The starting design is a 64-residue minibinder modelled against a bacterial DUF397 domain-containing protein, with its second strand paired along a target strand and its first helix lying alongside. All structures and binding effects described here are computed, not measured.

Target sequence: MKYDERACKFNMDTGCVELALQDGRKISIDCTGVEDALDVTMAQRSELDYLIYNDPLGYADLILNGDPEEYLKNAAGSHELED

Starting design: SSYLPQRLLREFIERPPVSPEEAERYSQEFKRLAIEQGSQIQVHVDKDSNITVNIVPKDKLPPN

Predicted complex (target, then binder):
Amino acid sequence: MKYDERACKFNMDTGCVELALQDGRKISIDCTGVEDALDVTMAQRSELDYLIYNDPLGYADLILNGDPEEYLKNAAGSHELED
Amino acid sequence: SSYLPQRLLREFIERPPVSPEEAERYSQEFKRLAIEQGSQIQVHVDKDSNITVNIVPKDKLPPN
Repeated sequence: MKYDERACKFNMDTGCVELALQDGRKISIDCTGVEDALDVTMAQRSELDYLIYNDPLGYADLILNGDPEEYLKNAAGSHELED
Repeated sequence: SSYLPQRLLREFIERPPVSPEEAERYSQEFKRLAIEQGSQIQVHVDKDSNITVNIVPKDKLPPN
């Protein structure tokens, strides 16, 4: 499978993370739909939003190749903030 | 664990559909495989061969 890893971005107009293929076709992941479907907590939503805005390629890889529920179960506490 | 039908997706990327009917056939095959595998991931292929990926809530998946 050949993605153009440098052409992955979040499109605020569509609400999708868009992953460009090398032949010009596009994979769109509906971020709002994912968050609604997974019935995420506030902490889990913040974790997904962090990926969407800061690492959209990692988000796409998680959804396409990974296990987002297992990821959120393990990662939801890893972004603790110090007071 | 999540499972995307990677073999079908790879085939789609390597050999783009040549007609709207072929694109619709890919969309139906992705749907059929997701149901068979119990995958929450839905894939839709449009007439321009772009792909939209969604996740279905577990309580809305068809039962075995």

Binder Ile51 and Val53 make backbone hydrogen bonds with target Lys26, Ser28 and Asp30, while their side chains meet target Ile27, Ile29 and Leu64. Binder Ile55 rests on target Val34, Ala37 and Leu38, and the first helix reaches target Met1, Leu21, Arg25, Leu64 and Asn65. Each trial mutates the current lead, initially this design.

## Trial 1: P16T+P57W

Under P16T+P57W, predicted affinity for the target goes down. The two loop prolines rest on target Arg25 and Ala37, respectively, and the variant cannot be placed reliably. Lost loop rigidity is a possible cause, though neither mutation is isolated. Both prolines stay.

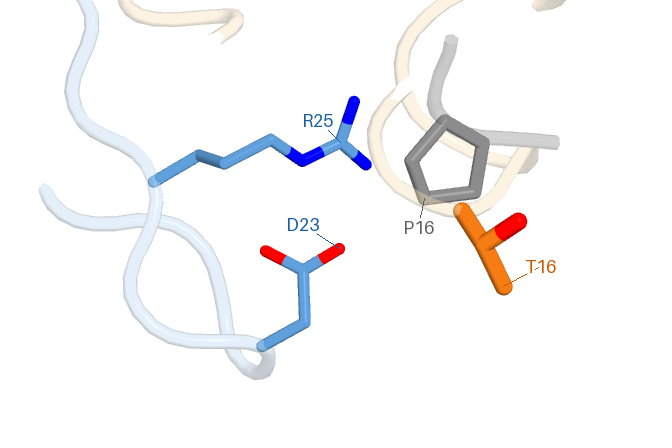
P16T overlaid on the earlier pose near target Asp23 and Arg25, with the old side chain gray, the new one orange and target residues blue. In every panel, a dashed line is a polar contact in that particular model; the discussion ignores those that don't recur across predictions.

## Trial 2: Q40V+I51T

Variant Q40V+I51T gives a predicted affinity loss. Binder Gln40 only grazes target Leu38 and Glu69, whereas Ile51 sits against target Ile27. The variant has no dependable pose and is dropped; a smaller, polar threonine may suit that nonpolar contact poorly.

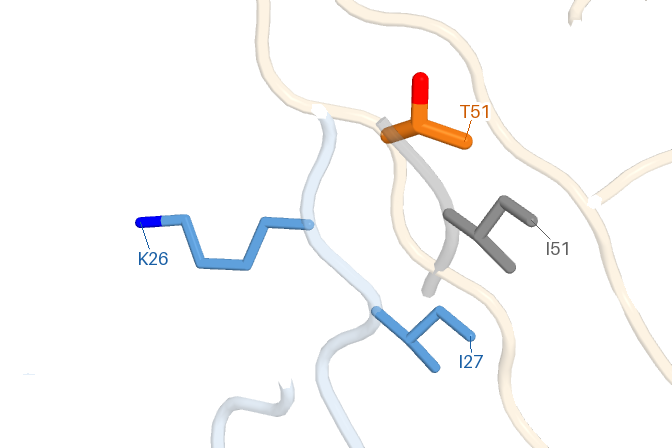
I51T overlaid on the earlier pose beside target Lys26 and Ile27.

## Trial 3: S49T+I51V

Predicted affinity for the S49T+I51V variant goes down. The original residues touch target Arg25 and Ile27, but the new contacts are uncertain. Valine may cover Ile27 less fully, although the added branch at binder position 49 could also matter. Neither is kept.

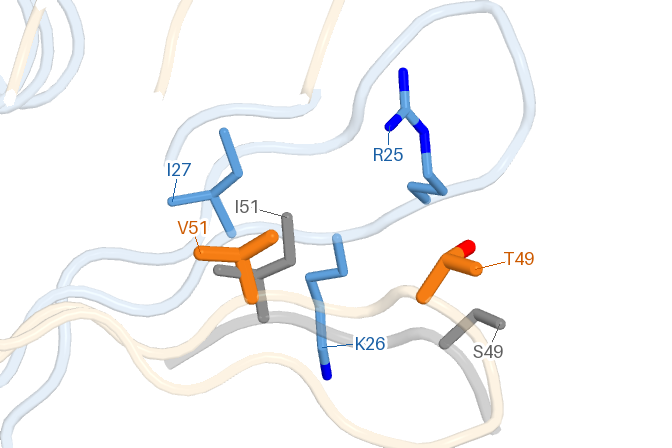
I51V and S49T with target Arg25, Lys26 and Ile27.

## Trial 4: R10L

Under R10L, computed affinity holds roughly steady. Binder Arg10 only brushes target Met1 and leucine finds no lasting contact, suggesting a peripheral position. Binder Ile13 also loses its contact with Met1. The current lead is unchanged.

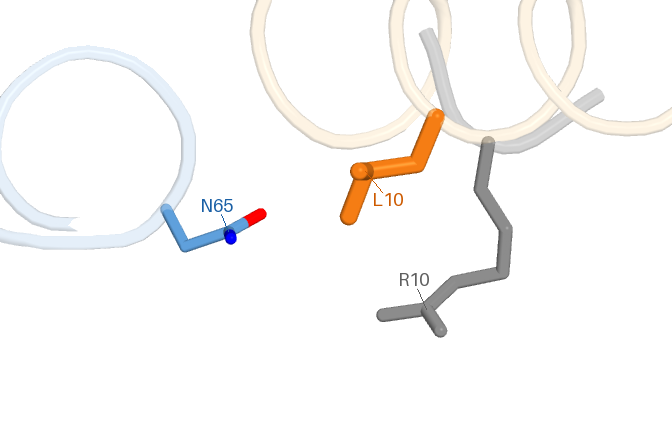
R10L near target Asn65, with the old binder overlaid on the new pose.

## Trial 5: S49D+V56Y

Variant S49D+V56Y shows a predicted affinity loss. Binder Ser49 lies against target Arg25, and Val56 skims target Ala37. Aspartate could in principle pair with the arginine, but no reliable pose emerges to explain the result. The pair is set aside.

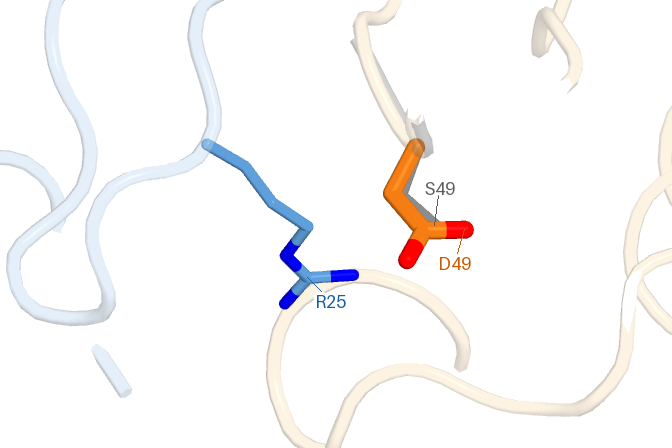
S49D beside target Arg25.

## Trial 6: I13W+P57W

Predicted affinity for the I13W+P57W variant falls sharply. Binder Ile13 fits against target Met1 and Leu21 while its backbone bonds to target Arg25; Pro57 meets target Ala37. Tryptophan may be too bulky at either site, though the variant's placement is unresolved. Both mutations are dropped.

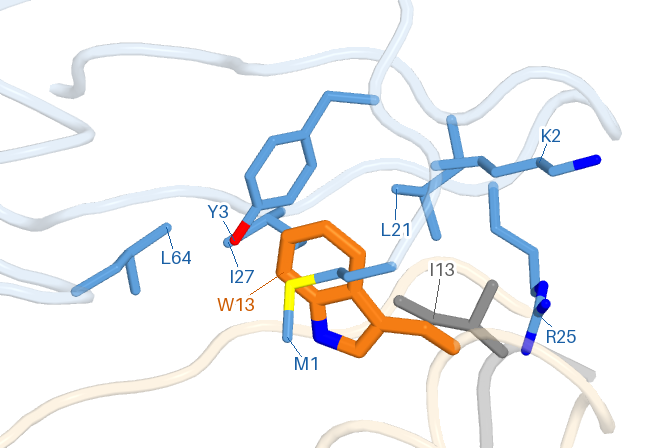
I13W overlaid on the earlier pose among target Met1, Leu21, Arg25 and Ile27.

## Trial 7: V53M

Under V53M, modelled affinity goes down. Binder Val53 pairs with the target strand and contacts target Ile29 and Leu64, while the methionine variant yields no trustworthy pose. A short, beta-branched side chain probably suits both the strand and the available space, and valine stays.

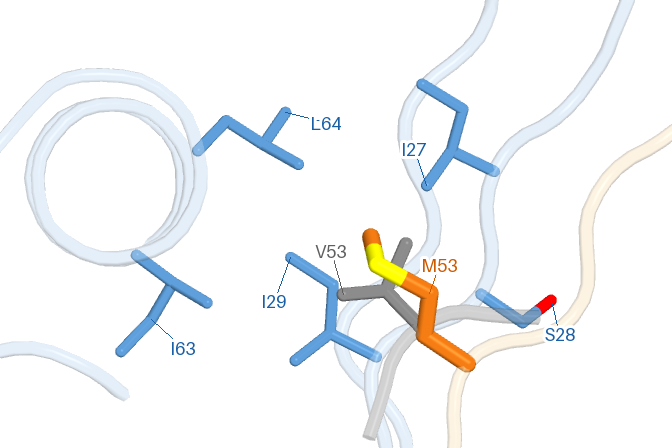
V53M with target Ser28, Ile29, Ile63 and Leu64.

## Trial 8: Q6K

Variant Q6K is near parity in predicted affinity. Binder Gln6 hydrogen-bonds to target Asn65 and the Leu64 backbone; lysine instead lies along Asn65 and bonds to its backbone. This may offset the lost contacts, which include the salt bridge from binder Lys58 to target Glu69. Gln6 is retained.

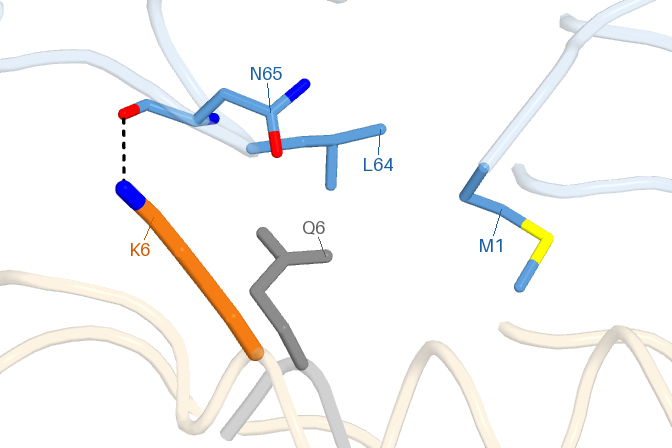
Q6K with target Met1, Leu64 and Asn65.

## Trial 9: L9Y

Predicted affinity for the L9Y variant goes up. On the binder's first helix, Leu9 touches target Met1, whereas tyrosine reaches target Ile27, plausibly covering more of the nonpolar surface beside the paired strands. Binder Tyr3 also gains contacts with target Pro68 and Glu69. This variant becomes the current lead.

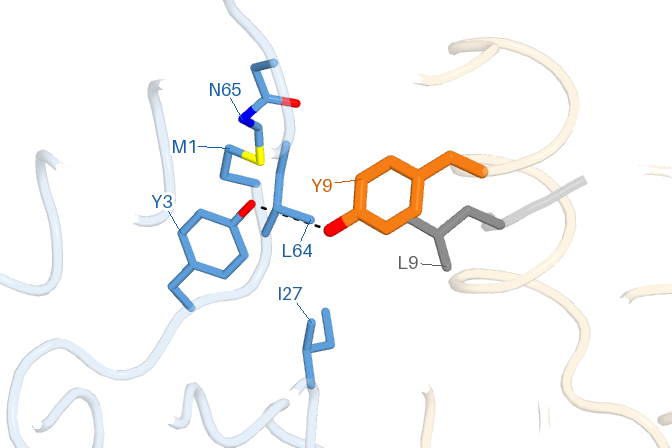
L9Y with target Met1, Tyr3, Ile27 and Leu64.

## Trial 10: I41M+I55Y

Under I41M+I55Y, predicted affinity goes up. Binder Ile41 hardly reaches target Ile63, while methionine settles against target Leu64. Binder Tyr55 keeps the contacts with target Val34 and Leu38 and trades Ala37 for Pro68. The longer side chains appear to fill this nonpolar region better, and both are carried forward.

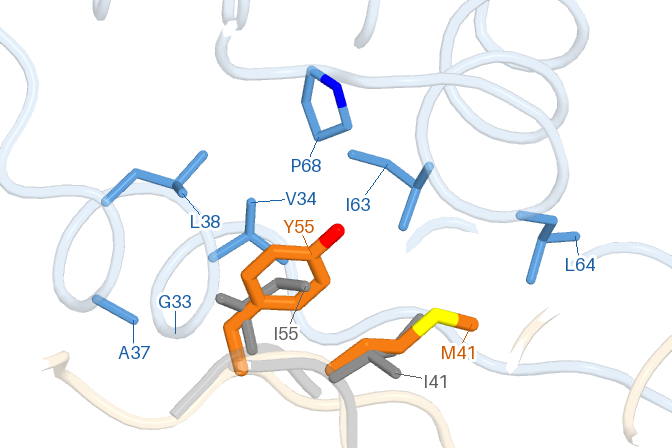
I55Y and I41M with target Val34, Leu38, Ile63, Leu64 and Pro68.

## Trial 11: R15E+K58R

Variant R15E+K58R gives approximate parity in computed affinity. Binder residue 15 bonds to target Arg25 through its backbone, which may explain why charge reversal is tolerated. Arginine at binder position 58 preserves the salt bridge to target Glu69. Neither mutation is adopted.

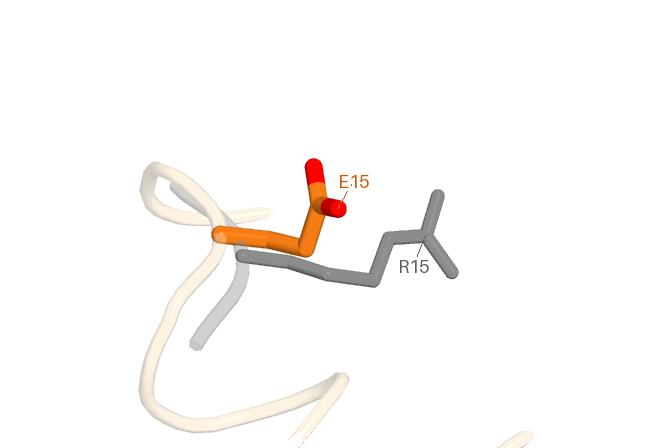
R15E, with no target residue close enough to be drawn.

## Trial 12: Y55V

Predicted affinity for the Y55V variant goes down. Valine touches target Val34 and Ala37 but gives up Leu38 and Pro68. Contacts gained near the binder's N-terminus apparently do not compensate, suggesting that the ring's reach matters. Tyr55 stays.

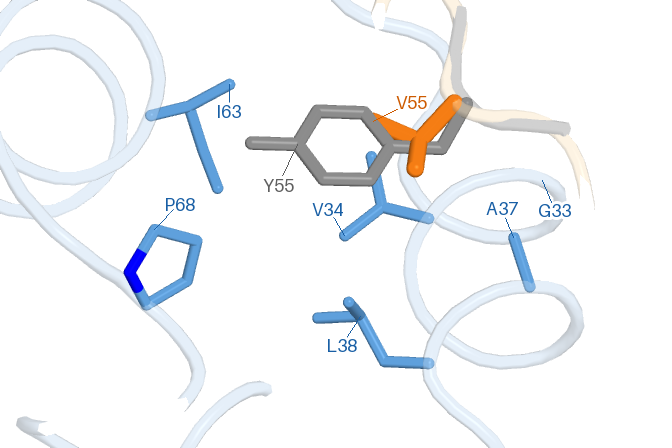
Y55V with target Val34, Ala37, Leu38 and Pro68.

## Trial 13: V53L+K58H

Under V53L+K58H, expected affinity goes down. Binder Leu53 preserves strand pairing and adds target Ile63, but binder Met41 leaves target Leu64 and His58 lacks the salt bridge to target Glu69. Crowding, lost charge or both could be responsible. The current lead stands.

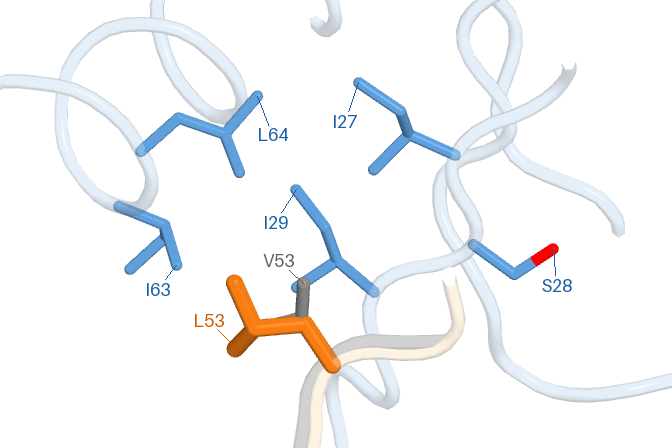
V53L with target Ser28, Ile29, Ile63 and Leu64.

## Trial 14: N54K

Variant N54K comes out near parity in predicted affinity. Asparagine and lysine both make only glancing contact with target Asp30, so the added charge seems to find no firm partner. Binder Asn54 is retained.

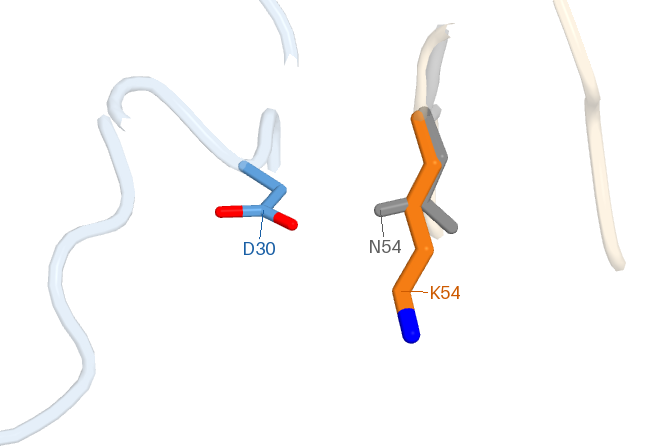
N54K beside target Asp30.

## Trial 15: Y9F+E14Q

Predicted affinity for the Y9F+E14Q variant goes up. Binder Phe9 gives up a hydrogen bond to target Tyr3 but still covers target Ile27 and Leu64. Binder Gln14 loses the contact that glutamate makes with target Lys2. The binder's N-terminal segment gains contacts with target Leu64 and Asp67, while the salt bridge to target Glu69 and the contact between binder Tyr55 and target Pro68 disappear. These mixed changes point to no single cause. Both mutations enter the current lead.

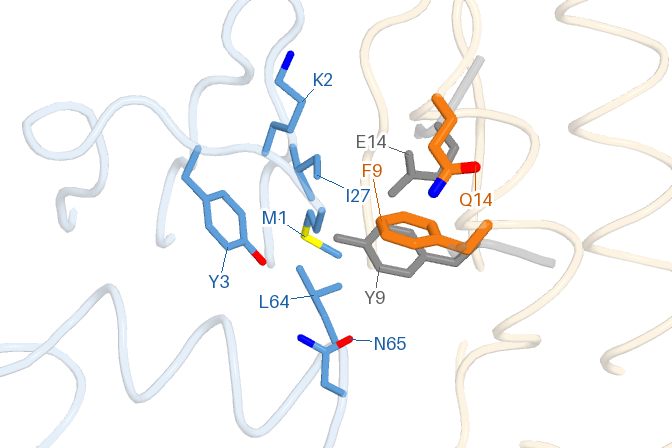
Y9F and E14Q with target Lys2, Tyr3, Ile27 and Leu64.

## Trial 16: F12L+N50G

Under F12L+N50G, modelled affinity goes down. Binder Leu12 keeps the backbone bond to target Arg25, but Gly50 loses asparagine's hydrogen bond to the target Lys26 backbone. Glycine may also loosen the strand, although a cost from F12L cannot be excluded. Neither is kept.

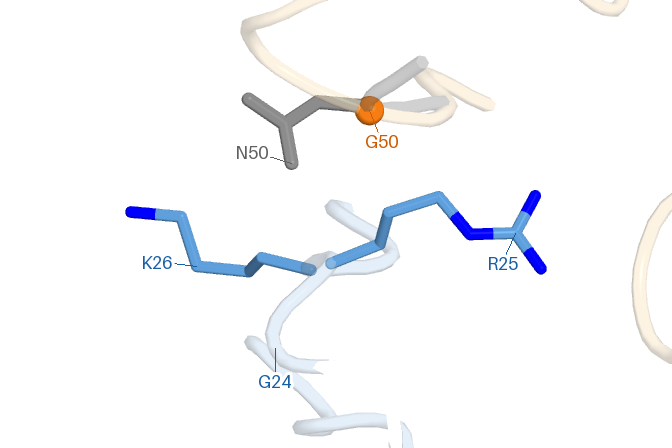
N50G with target Gly24, Arg25 and Lys26.

## Trial 17: Q14E

Variant Q14E brings a predicted affinity loss. This reversal isolates binder position 14 and supports a role for glutamine in the gain of trial 15. Neither residue holds a steady target contact here, so direct contacts do not explain it; repulsion from the net acidic target is one possibility. Gln14 stays.

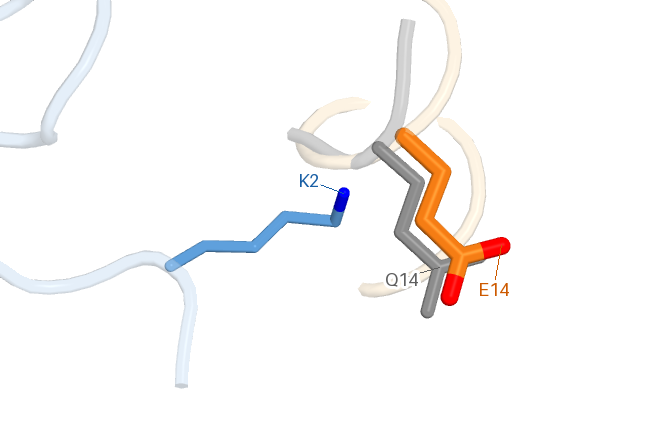
Q14E near target Lys2.

## Trial 18: I51A

Predicted affinity for the I51A variant goes down. Alanine maintains the backbone bonds to target Lys26 and Ser28 but no longer reaches Ile27. Strand pairing alone therefore seems insufficient, consistent with the earlier variants carrying threonine or valine here. Binder Ile51 is retained.

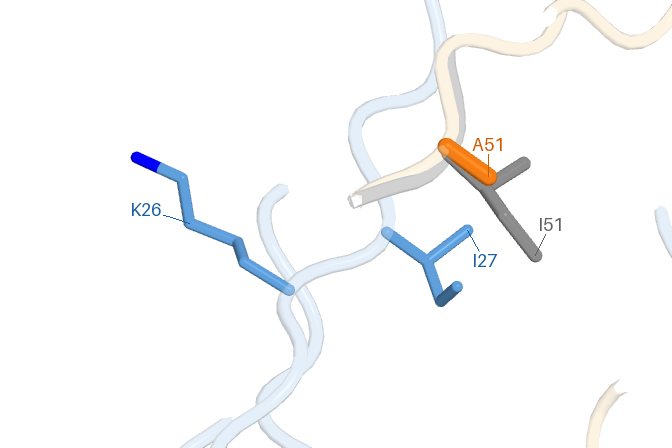
I51A with target Lys26 and Ile27.

## What the predictions favor

The best design carries L9F+E14Q+I41M+I55Y. Its modelled interface is confident, and it ranks far above the start in predicted binding.

Final design: SSYLPQRLFREFIQRPPVSPEEAERYSQEFKRLAIEQGSQMQVHVDKDSNITVNYVPKDKLPPN

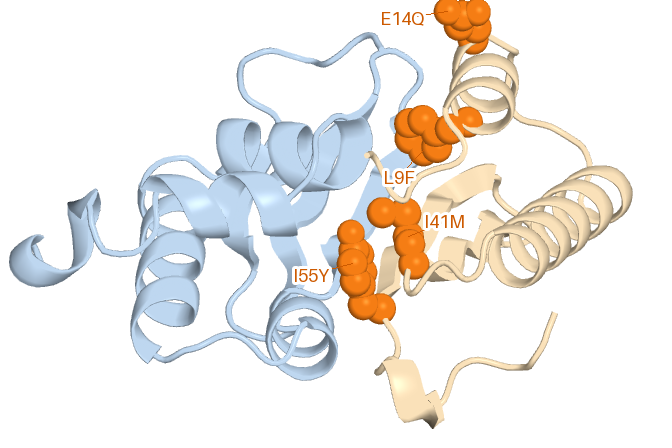
The final complex, with the target pale blue, the binder pale orange and side chains that differ from the start as orange spheres.

The predictions favor a binder strand paired with target Lys26, Ser28 and Asp30, carrying beta-branched, nonpolar side chains: Ile51 over target Ile27 and Val53 over target Ile29. Around it they favor an aromatic ring at binder position 9, against target Ile27 and Leu64, and tyrosine at 55, against target Val34 and Leu38. Neutral glutamine is preferred to glutamate at binder position 14. Binder Met41, on target Ile63, and Asn50, bonded to the target Lys26 backbone, fit this arrangement, though neither is tested alone.

Binder positions 6, 10, 15 and 54 tolerate the substitutions tried, and the final design does without a salt bridge from position 58. The predictions disfavor shrinking residues 51 or 55 and lengthening residue 53. On the weaker evidence of paired mutations, they also argue against tryptophan at 13, glycine at 50, and replacing Ser49 or the prolines at 16 and 57.